Mutating a minibinder against Staphylococcus SecB

The target is SecB, a protein-export chaperone from Staphylococcus. The site is mostly beta strand: the stretch from serine to aspartate along one exposed strand, plus neighbouring strands and loops that mix hydrophobic and charged side chains.

Target sequence: MGEVRKDIRFNEPYLKNISFNVNNNFNVEKFEGISEIKLEISKGFEKAFDKENDLKGSSLVSIEIEIGGMEEINPFHIKVEVAAIFEWDNFKPNEVDDYLNINAAAILYSYCRPHISYITSASGLPTYILPFYNFTNNKMNN

The starting binder has 75 residues: HKFFSDRDPRKSMAELFEIIAEVYDELKENGEDPTKENVLERLEEILEDPELKRMAKILLKPFSNGFEIERFKWN

Computed backbone of the complex, before any changes:
């Protein structure tokens, strides 16, 4: 038989949750600029597989992005959660773990960008556009 | 406490995946072997939507005795 191709695929990521709150305690004189607004990223995945055939499996991957807060220096507080199911064939377990932690995370992060830019631009406050984020330095929690 | 409707199968599959993972962990915490069969049996007890029951069988169909779920989180 010929060699079987590596394959990993996902459904279009969906918006699991979004919250947006204008900060009534915001003090424009203390505002340090868009680049100084706090950005926090949380992510995880649940991997389903079979030890007896560990080259295939599926995973729910999710990312949560939190921007700003209710301190006087923040114009708003945003939380966005996006998720997708990834499926693969002919991926070694360590290869798929790296993909989920790096590539899948980056994909989901990119899907959050339009949600955040739209809702901030609609608020009449400074538009926040997600910066580039390098997921290759991530550490996995075990 | 309704499951997602069939209008958005992405949400339904994601919610189902989370429920399966929770059942897997529940069985382990109770000292039971979280086999594909035991997970499906428990899902039959807690899921009300026949479509979700069918989707669970389809999702778990390719797995065998080596079925496992692992969770990873990062901040």
């Amino acid at each position: 038989m010929g060699e079987v191709r590596k394959d990993i695929r996902f459904n279009e990521p969906y918006l699991k949750n979004i919250s947006f709150n204008v900060n009534n305690n915001f003090n424009v004189e203390k505002f340090e600029g868009i680049s100084e607004i706090k950005l926090e990223i949380s992510k995880g995945f649940e991997k389903a597989f079979d030890k007896e055939n560990d080259l295939k499996g599926s995973s729910l991957v999710s990312i949560e992005i939190e921007i700003g807060g209710m301190e006087e220096i923040n114009p708003f507080h945003i939380k966005v959660e996006v998720a997708a199911i990834f499926e693969w064939d002919n991926f070694k377990p360590n290869e798929v773990d790296d993909y989920l932690n790096i590539n899948a995370a980056a994909i989901l992060y990119s899907y959050c960008r339009p949600h955040i830019s739209y809702i901030t631009s609609a608020s009449g406050l400074p538009t926040y556009i997600l910066p580039f984020y390098n997921f290759t330095n991530n550490k996995m929690n075990n | 406490h309704k499951f997602f409707s069939d209008r958005d199968p992405r949400k339904s599959m994601a919610e189902l995946f989370e429920i399966i993972a929770e059942v897997y962990d529940e069985l382990k915490e109770n000292g039971e072997d979280p086999t594909k069969e035991n997970v499906l049996e428990r899902l039959e007890e807690i899921l009300e939507d026949p479509e979700l029951k069918r989707m669970a069988k389809i999702l778990l169909k390719p797995f065998s005795n080596g079925f496992e779920i692992e969770r990873f989180k990062w901040n």

The binder's first helix lies across target Tyr14, Glu46 and Leu60, while a strand near its C-terminus pairs with the target backbone around Phe45, Lys47 and Phe49. All structures and outcomes here are computed, and no affinity is measured. Each candidate is built on the incumbent, meaning the best design so far, and mutations always refer to the binder.

Candidate 1. First up is A21V, which is predicted to be tighter than the starting design. This first-helix position rests against target Glu46 with either side chain. Binder Phe17 now reaches target Ile85 and binder Phe63 reaches target Gly57, although binder Arg10 loses a hydrogen bond to the backbone of target Glu12. The extra methyl groups plausibly give a snugger fit, and A21V is carried forward.

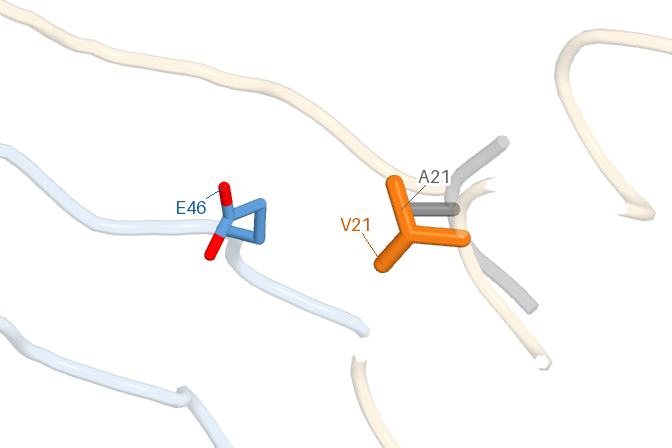
A21V beside target Glu46, with the old side chain gray, the new one orange and target residues blue. Here and below, any dashes link polar atoms that lie close in one sampled model; only those that persist from model to model count as bonds in the text.

Candidate 2. For K61R, the predicted call is no change in binding. This position in the third helix makes no lasting contact with the target as lysine or arginine, so swapping one positive charge for another probably has little to act on. The incumbent stays.

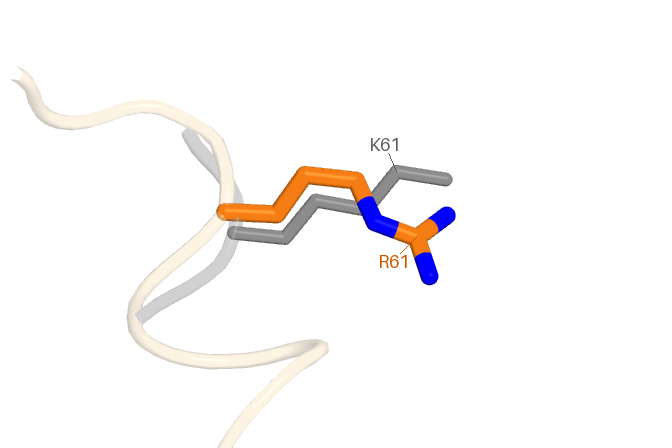
K61R, with no target residue near enough to be drawn.

Candidate 3. Versus the incumbent, E18D/W74D is expected to bind worse. In the first helix, Asp18 keeps the salt bridge to target Lys16, but leaves target Leu60 and sits near the like charge of target Glu46. In the tail, Asp74 still holds target Lys43 but loses tryptophan's contacts with target Asn138 and Met140. Charge repulsion is a possible cause, though the two mutations cannot be separated. Neither is kept.

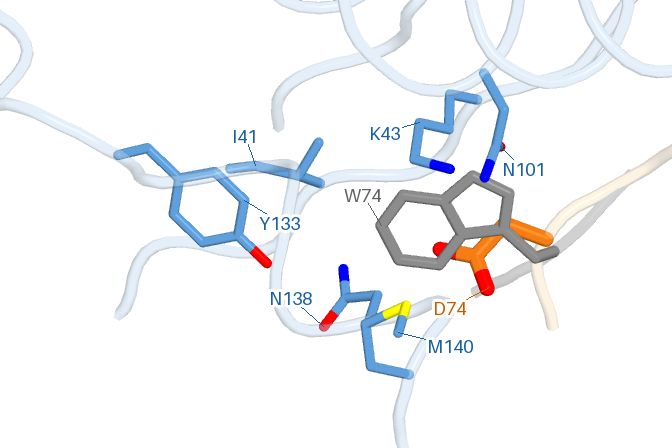
W74D among target Lys43, Asn101, Asn138 and Met140.

Candidate 4. Calculations indicate that K11Q/F17W/W74N disfavors complex formation. Gln11 lies against target Tyr14 just as lysine does. Trp17, in the first helix, adds a hydrogen bond to the target Glu46 backbone and touches Ala48, but leaves Ile85. Asn74 keeps target Lys43 and gives up Asn138 and Met140. Binder Gly66 also loses its hydrogen bond to target Asp50. The bulkier ring may sit awkwardly, but that is not isolated, and the set is dropped.

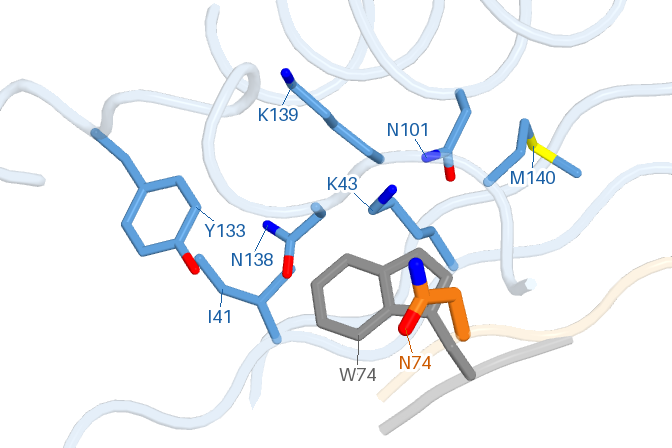
W74N near target Lys43, Asn101, Asn138 and Met140.

Candidate 5. Next is A14G/K73R/W74N, probably tighter than the incumbent. In the first helix, Gly14 only grazes target Tyr14, where alanine makes real contact. Strand position 73 stays marginal with either side chain. Asn74 again trades away target Asn138 and Met140 while holding Lys43, and this time hydrogen-bonds to target Asn101. W74N also appears in candidate 4, so it cannot simply take the credit, but the tryptophan looks dispensable. All three mutations are carried forward.

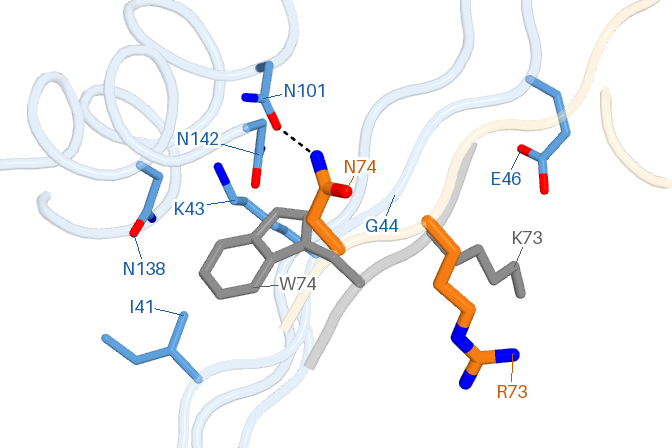
W74N and K73R with target Lys43, Gly44, Glu46 and Asn101.

Candidate 6. With F17M, the predicted call is a large loss of binding. Binder Phe17 spreads over target Glu46, Ala48, Ser58, Ser59, Leu60 and Ile85, whereas methionine retains only Leu60. A flexible chain apparently cannot cover this patch as a flat ring does, so hydrophobicity alone seems insufficient. Phe17 stays.

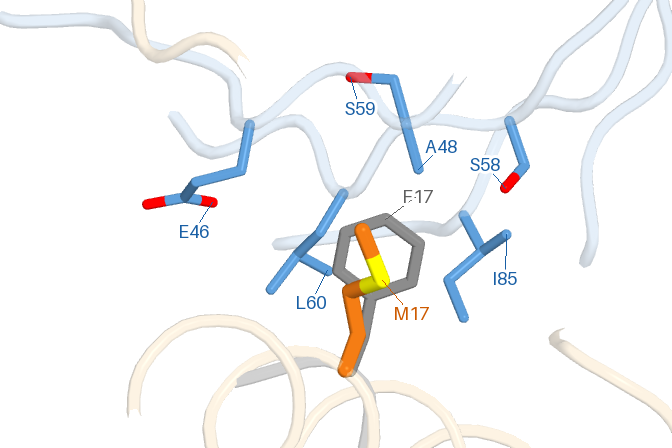
F17M over target Glu46, Ala48, Ser58, Ser59, Leu60 and Ile85.

Candidate 7. Against the incumbent, R10Y/R71H is modelled to bind better. Tyr10, in the first helix, keeps contact with target Asn11 and Glu12 but gives up arginine's salt bridge to Glu12. On the strand, His71 lies against target Glu46 in place of another salt bridge. Binder Phe17 slips off target Ala48. Exposed ion pairs often contribute little because water competes for them, and rings may serve better here, though the contacts do not show which mutation helps. Both are carried forward.

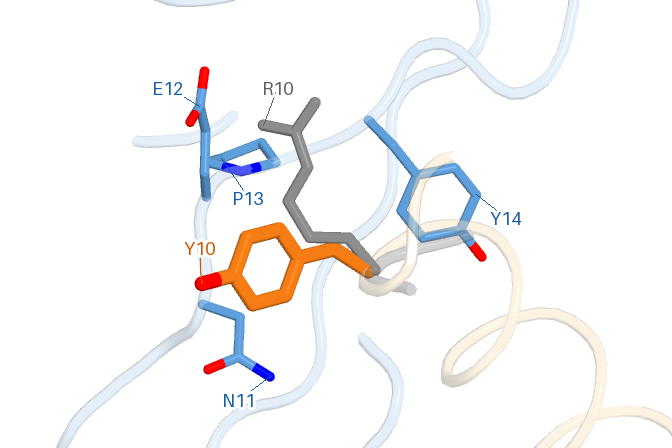
R10Y beside target Asn11, Glu12, Pro13 and Tyr14.

Candidate 8. Calculations suggest that K11V/G66E/F67N strongly disfavors the complex. The variant cannot be placed reliably, so only the old contacts are informative. Binder Lys11 rests on target Tyr14, loop residue Gly66 makes backbone hydrogen bonds to target Asp50 and Lys51, and strand residue Phe67 hardly meets the target. Glutamate might strain the loop or repel Asp50, and losing Phe67 might unsettle the binder's own fold. All three are discarded.

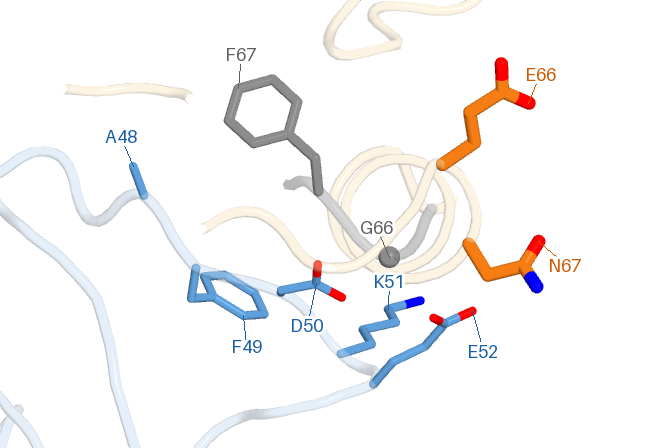
G66E and F67N overlaid on the incumbent's pose, near target Phe49, Asp50, Lys51 and Glu52.

Candidate 9. P62I comes out as probably looser than the incumbent. The loop proline only brushes target Lys56, while isoleucine makes a backbone hydrogen bond to it and touches target Gly57 and Glu87. Binder Phe63 gains target Asp50, and binder Phe17 loses target Glu46. These contacts do not readily explain the outcome, but proline may help by holding the loop in shape. It stays.

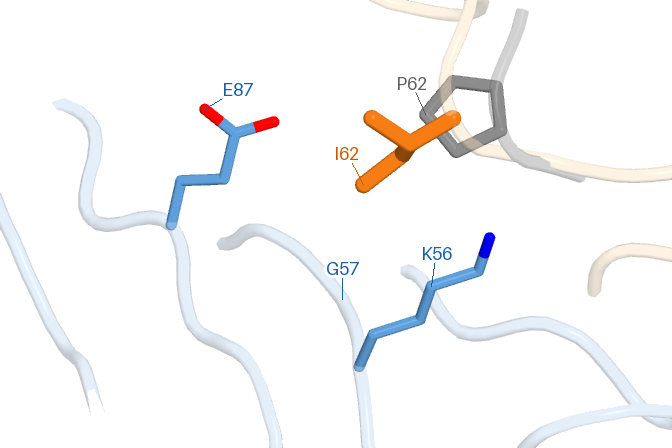
P62I with target Lys56, Gly57 and Glu87.

Candidate 10. For G14P/F72V, the predicted call is sharply reduced binding. Pro14 makes contact with target Tyr14, but proline lacks the backbone NH that a helix normally uses. On the strand, Val72 keeps its pairing and contact with target Phe45, yet loses phenylalanine's reach to Lys47 and Asp97. Binder Tyr10, Glu70 and Asn74 also shed contacts. A distorted helix, a smaller strand side chain or both could be responsible, and neither mutation is kept.

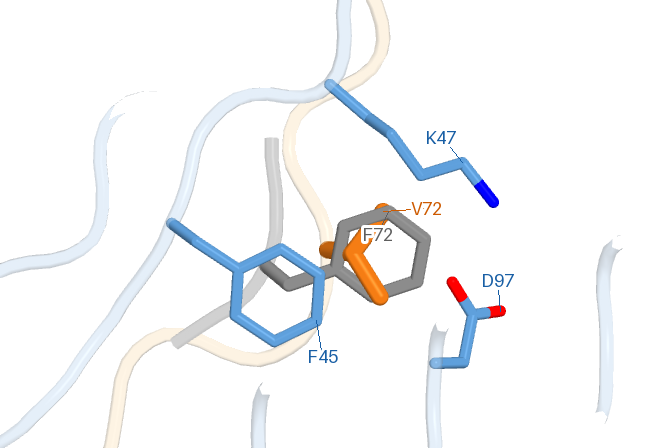
F72V with target Phe45, Lys47 and Asp97.

Candidate 11. Relative to the incumbent, E70L is expected to bind about equally well. Both side chains touch target Phe49, and the strand's backbone bond to target Lys47 persists. Binder Phe72 picks up target Asn142 without evident benefit. The pairing probably matters more than the charge here. Glu70 stays.

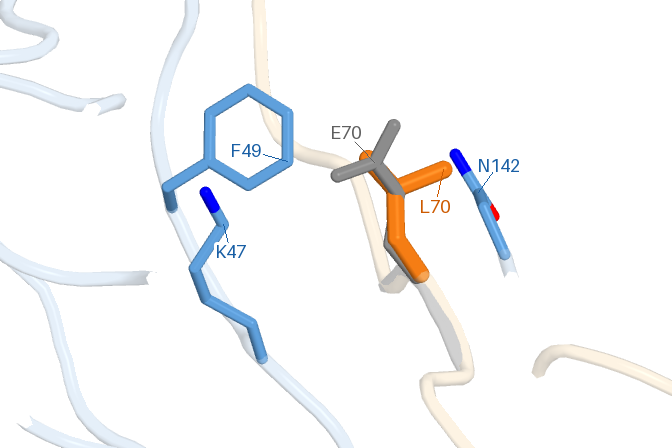
E70L near target Lys47, Phe49 and Asn142.

Candidate 12. Calculations put Y10R/F17Y at roughly neutral for complex formation. Arg10 restores the salt bridge to target Glu12 and touches Tyr14. Tyr17 stays over target Ser58, Ser59, Leu60 and Ile85, leaves Glu46, and adds hydrogen bonds to the Ser58 side chain and the backbones of Ala48, Ser58 and Ser59. Those bonds may merely repay the cost of burying a hydroxyl, or the two mutations may offset each other. The incumbent stands.

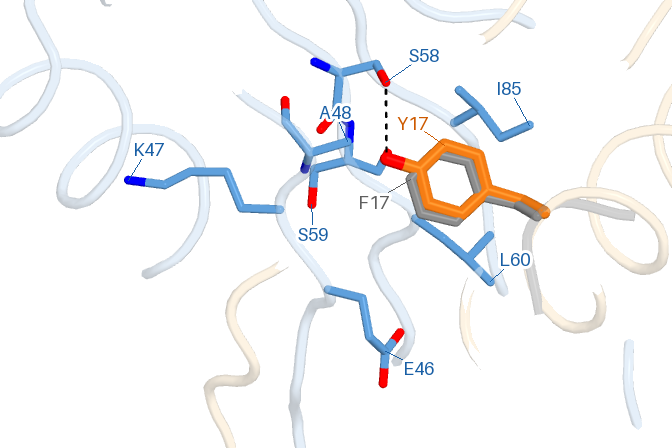
F17Y among target Ala48, Ser58, Ser59, Leu60 and Ile85.

Candidate 13. Then comes E18Q/F63Q/N65G, probably much looser than the incumbent. No trustworthy binding geometry emerges. In the incumbent, Glu18 pairs with target Lys16 and touches Leu60, loop residue Phe63 covers target Ala48, Phe49 and Gly57, and Asn65 is peripheral. Making Phe63 polar is a reasonable suspect, and glycine could slacken the loop, but neither is tested alone. The set is dropped.

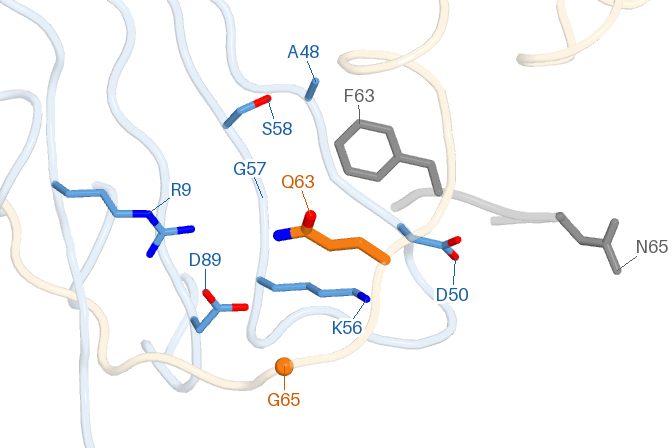
F63Q and N65G overlaid on the incumbent's pose, near target Ala48, Asp50, Lys56 and Gly57.

Candidate 14. With G66I/R73G, the predicted call is reduced binding. Ile66 keeps the backbone bond to target Lys51 and adds side-chain contact there, but loses glycine's bond to Asp50. Position 73 remains marginal. Binder Pro62 and Phe63 gain contacts, while Phe17 leaves target Glu46. A branched residue may fit the loop poorly, and glycine may weaken the strand. Neither is kept.

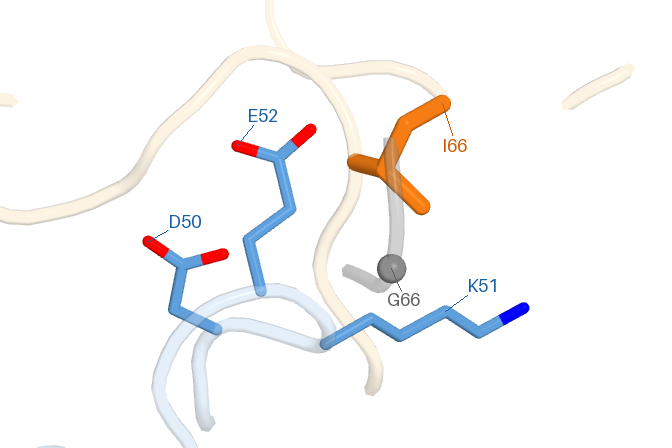
G66I beside target Asp50, Lys51 and Glu52.

Candidate 15. Compared with the incumbent, P62Y/E70M/R73F is expected to bind far worse. Its placement is too uncertain to read new contacts. Of the old residues, Glu70 pairs with target Lys47 and touches Phe49, while Pro62 and Arg73 only skim the target. Since position 70 tolerates leucine and P62I alone is unfavorable, losing the proline is a plausible contributor. The incumbent stays.

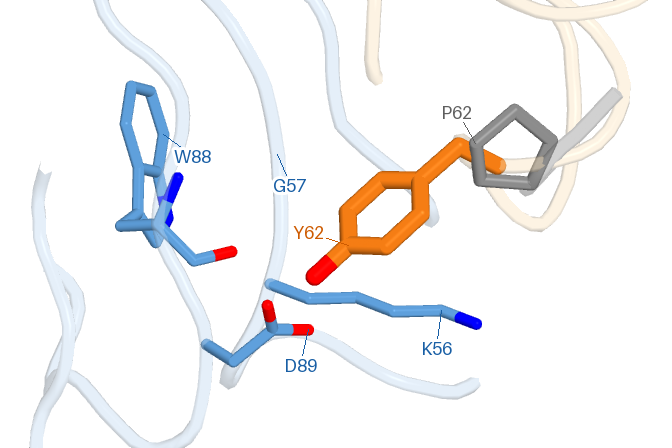
P62Y overlaid on the incumbent's pose, near target Lys56, Gly57, Trp88 and Asp89.

Candidate 16. Calculations indicate that E18S is about neutral toward complex formation. Serine gives up the salt bridge to target Lys16 and most of the contact with Leu60, so these seem to add little. That suggests the setbacks in candidates 3 and 13 involve more than losing glutamate's contacts. Glu18 stays.

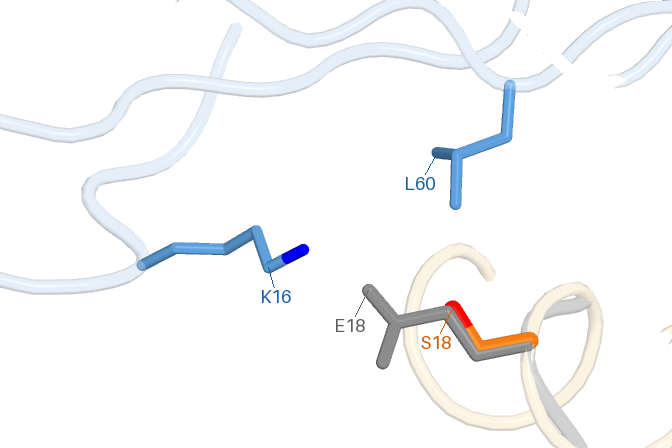
E18S with target Lys16 and Leu60.

Candidate 17. E68Q is probably looser than the incumbent. Glutamine preserves the strand's backbone bond to target Phe49 and its contacts with Phe49 and Lys51, but cannot form the salt bridge to Lys51. Binder Gly66 also loses its bond to target Asp50, while Phe63 gains contact there. With side-chain shape nearly unchanged, the charge appears to matter, perhaps by steadying the adjoining loop. Glu68 stays.

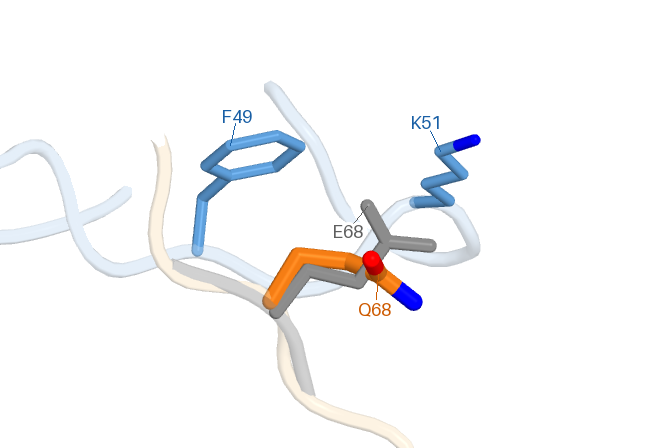
E68Q with target Phe49 and Lys51.

The best design overall is candidate 7, carrying R10Y/A14G/A21V/R71H/K73R/W74N. It is predicted to bind far better than the start, with a confidently modelled interface.

Final sequence: HKFFSDRDPYKSMGELFEIIVEVYDELKENGEDPTKENVLERLEEILEDPELKRMAKILLKPFSNGFEIEHFRNN

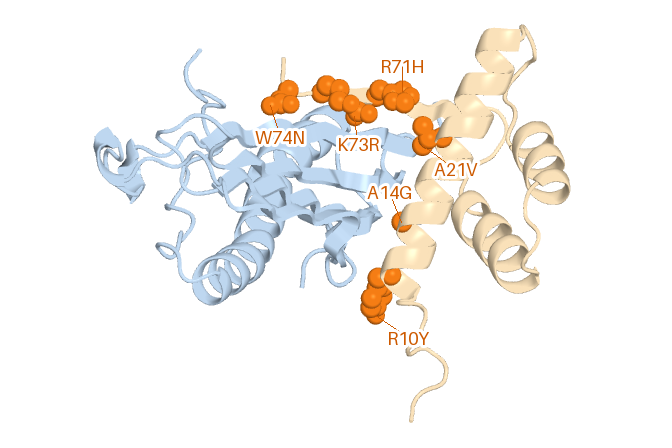
The final complex, with the target pale blue, the binder pale orange and side chains that differ from the start as orange spheres.

The predictions favor a binder that pairs a strand with target Lys43, Phe45, Lys47 and Phe49 and sets an aromatic ring over target Ser58, Ser59, Leu60 and Ile85. That ring is binder Phe17, for which tyrosine may also serve. They also favor valine over alanine at binder position 21, a negative charge at 68 facing target Lys51, and proline at 62.

On evidence from combined mutations only, they favor keeping binder Phe63 over target Ala48 and Phe49, Gly66 beside target Asp50, and Phe72 against target Phe45. Tyr10 with His71, and Gly14 with Arg73 and Asn74, are supported as groups. There is some freedom at binder positions 18, 61 and 70, where serine, arginine and leucine respectively are tolerated.

The predictions argue against replacing the ring at 17 with methionine, neutralizing Glu68 or exchanging Pro62 for isoleucine, and more tentatively against proline at 14 or a bulky residue at 66. Extra hydrogen bonds and salt bridges do not reliably improve predicted binding on this target, so each needs judging in its own setting.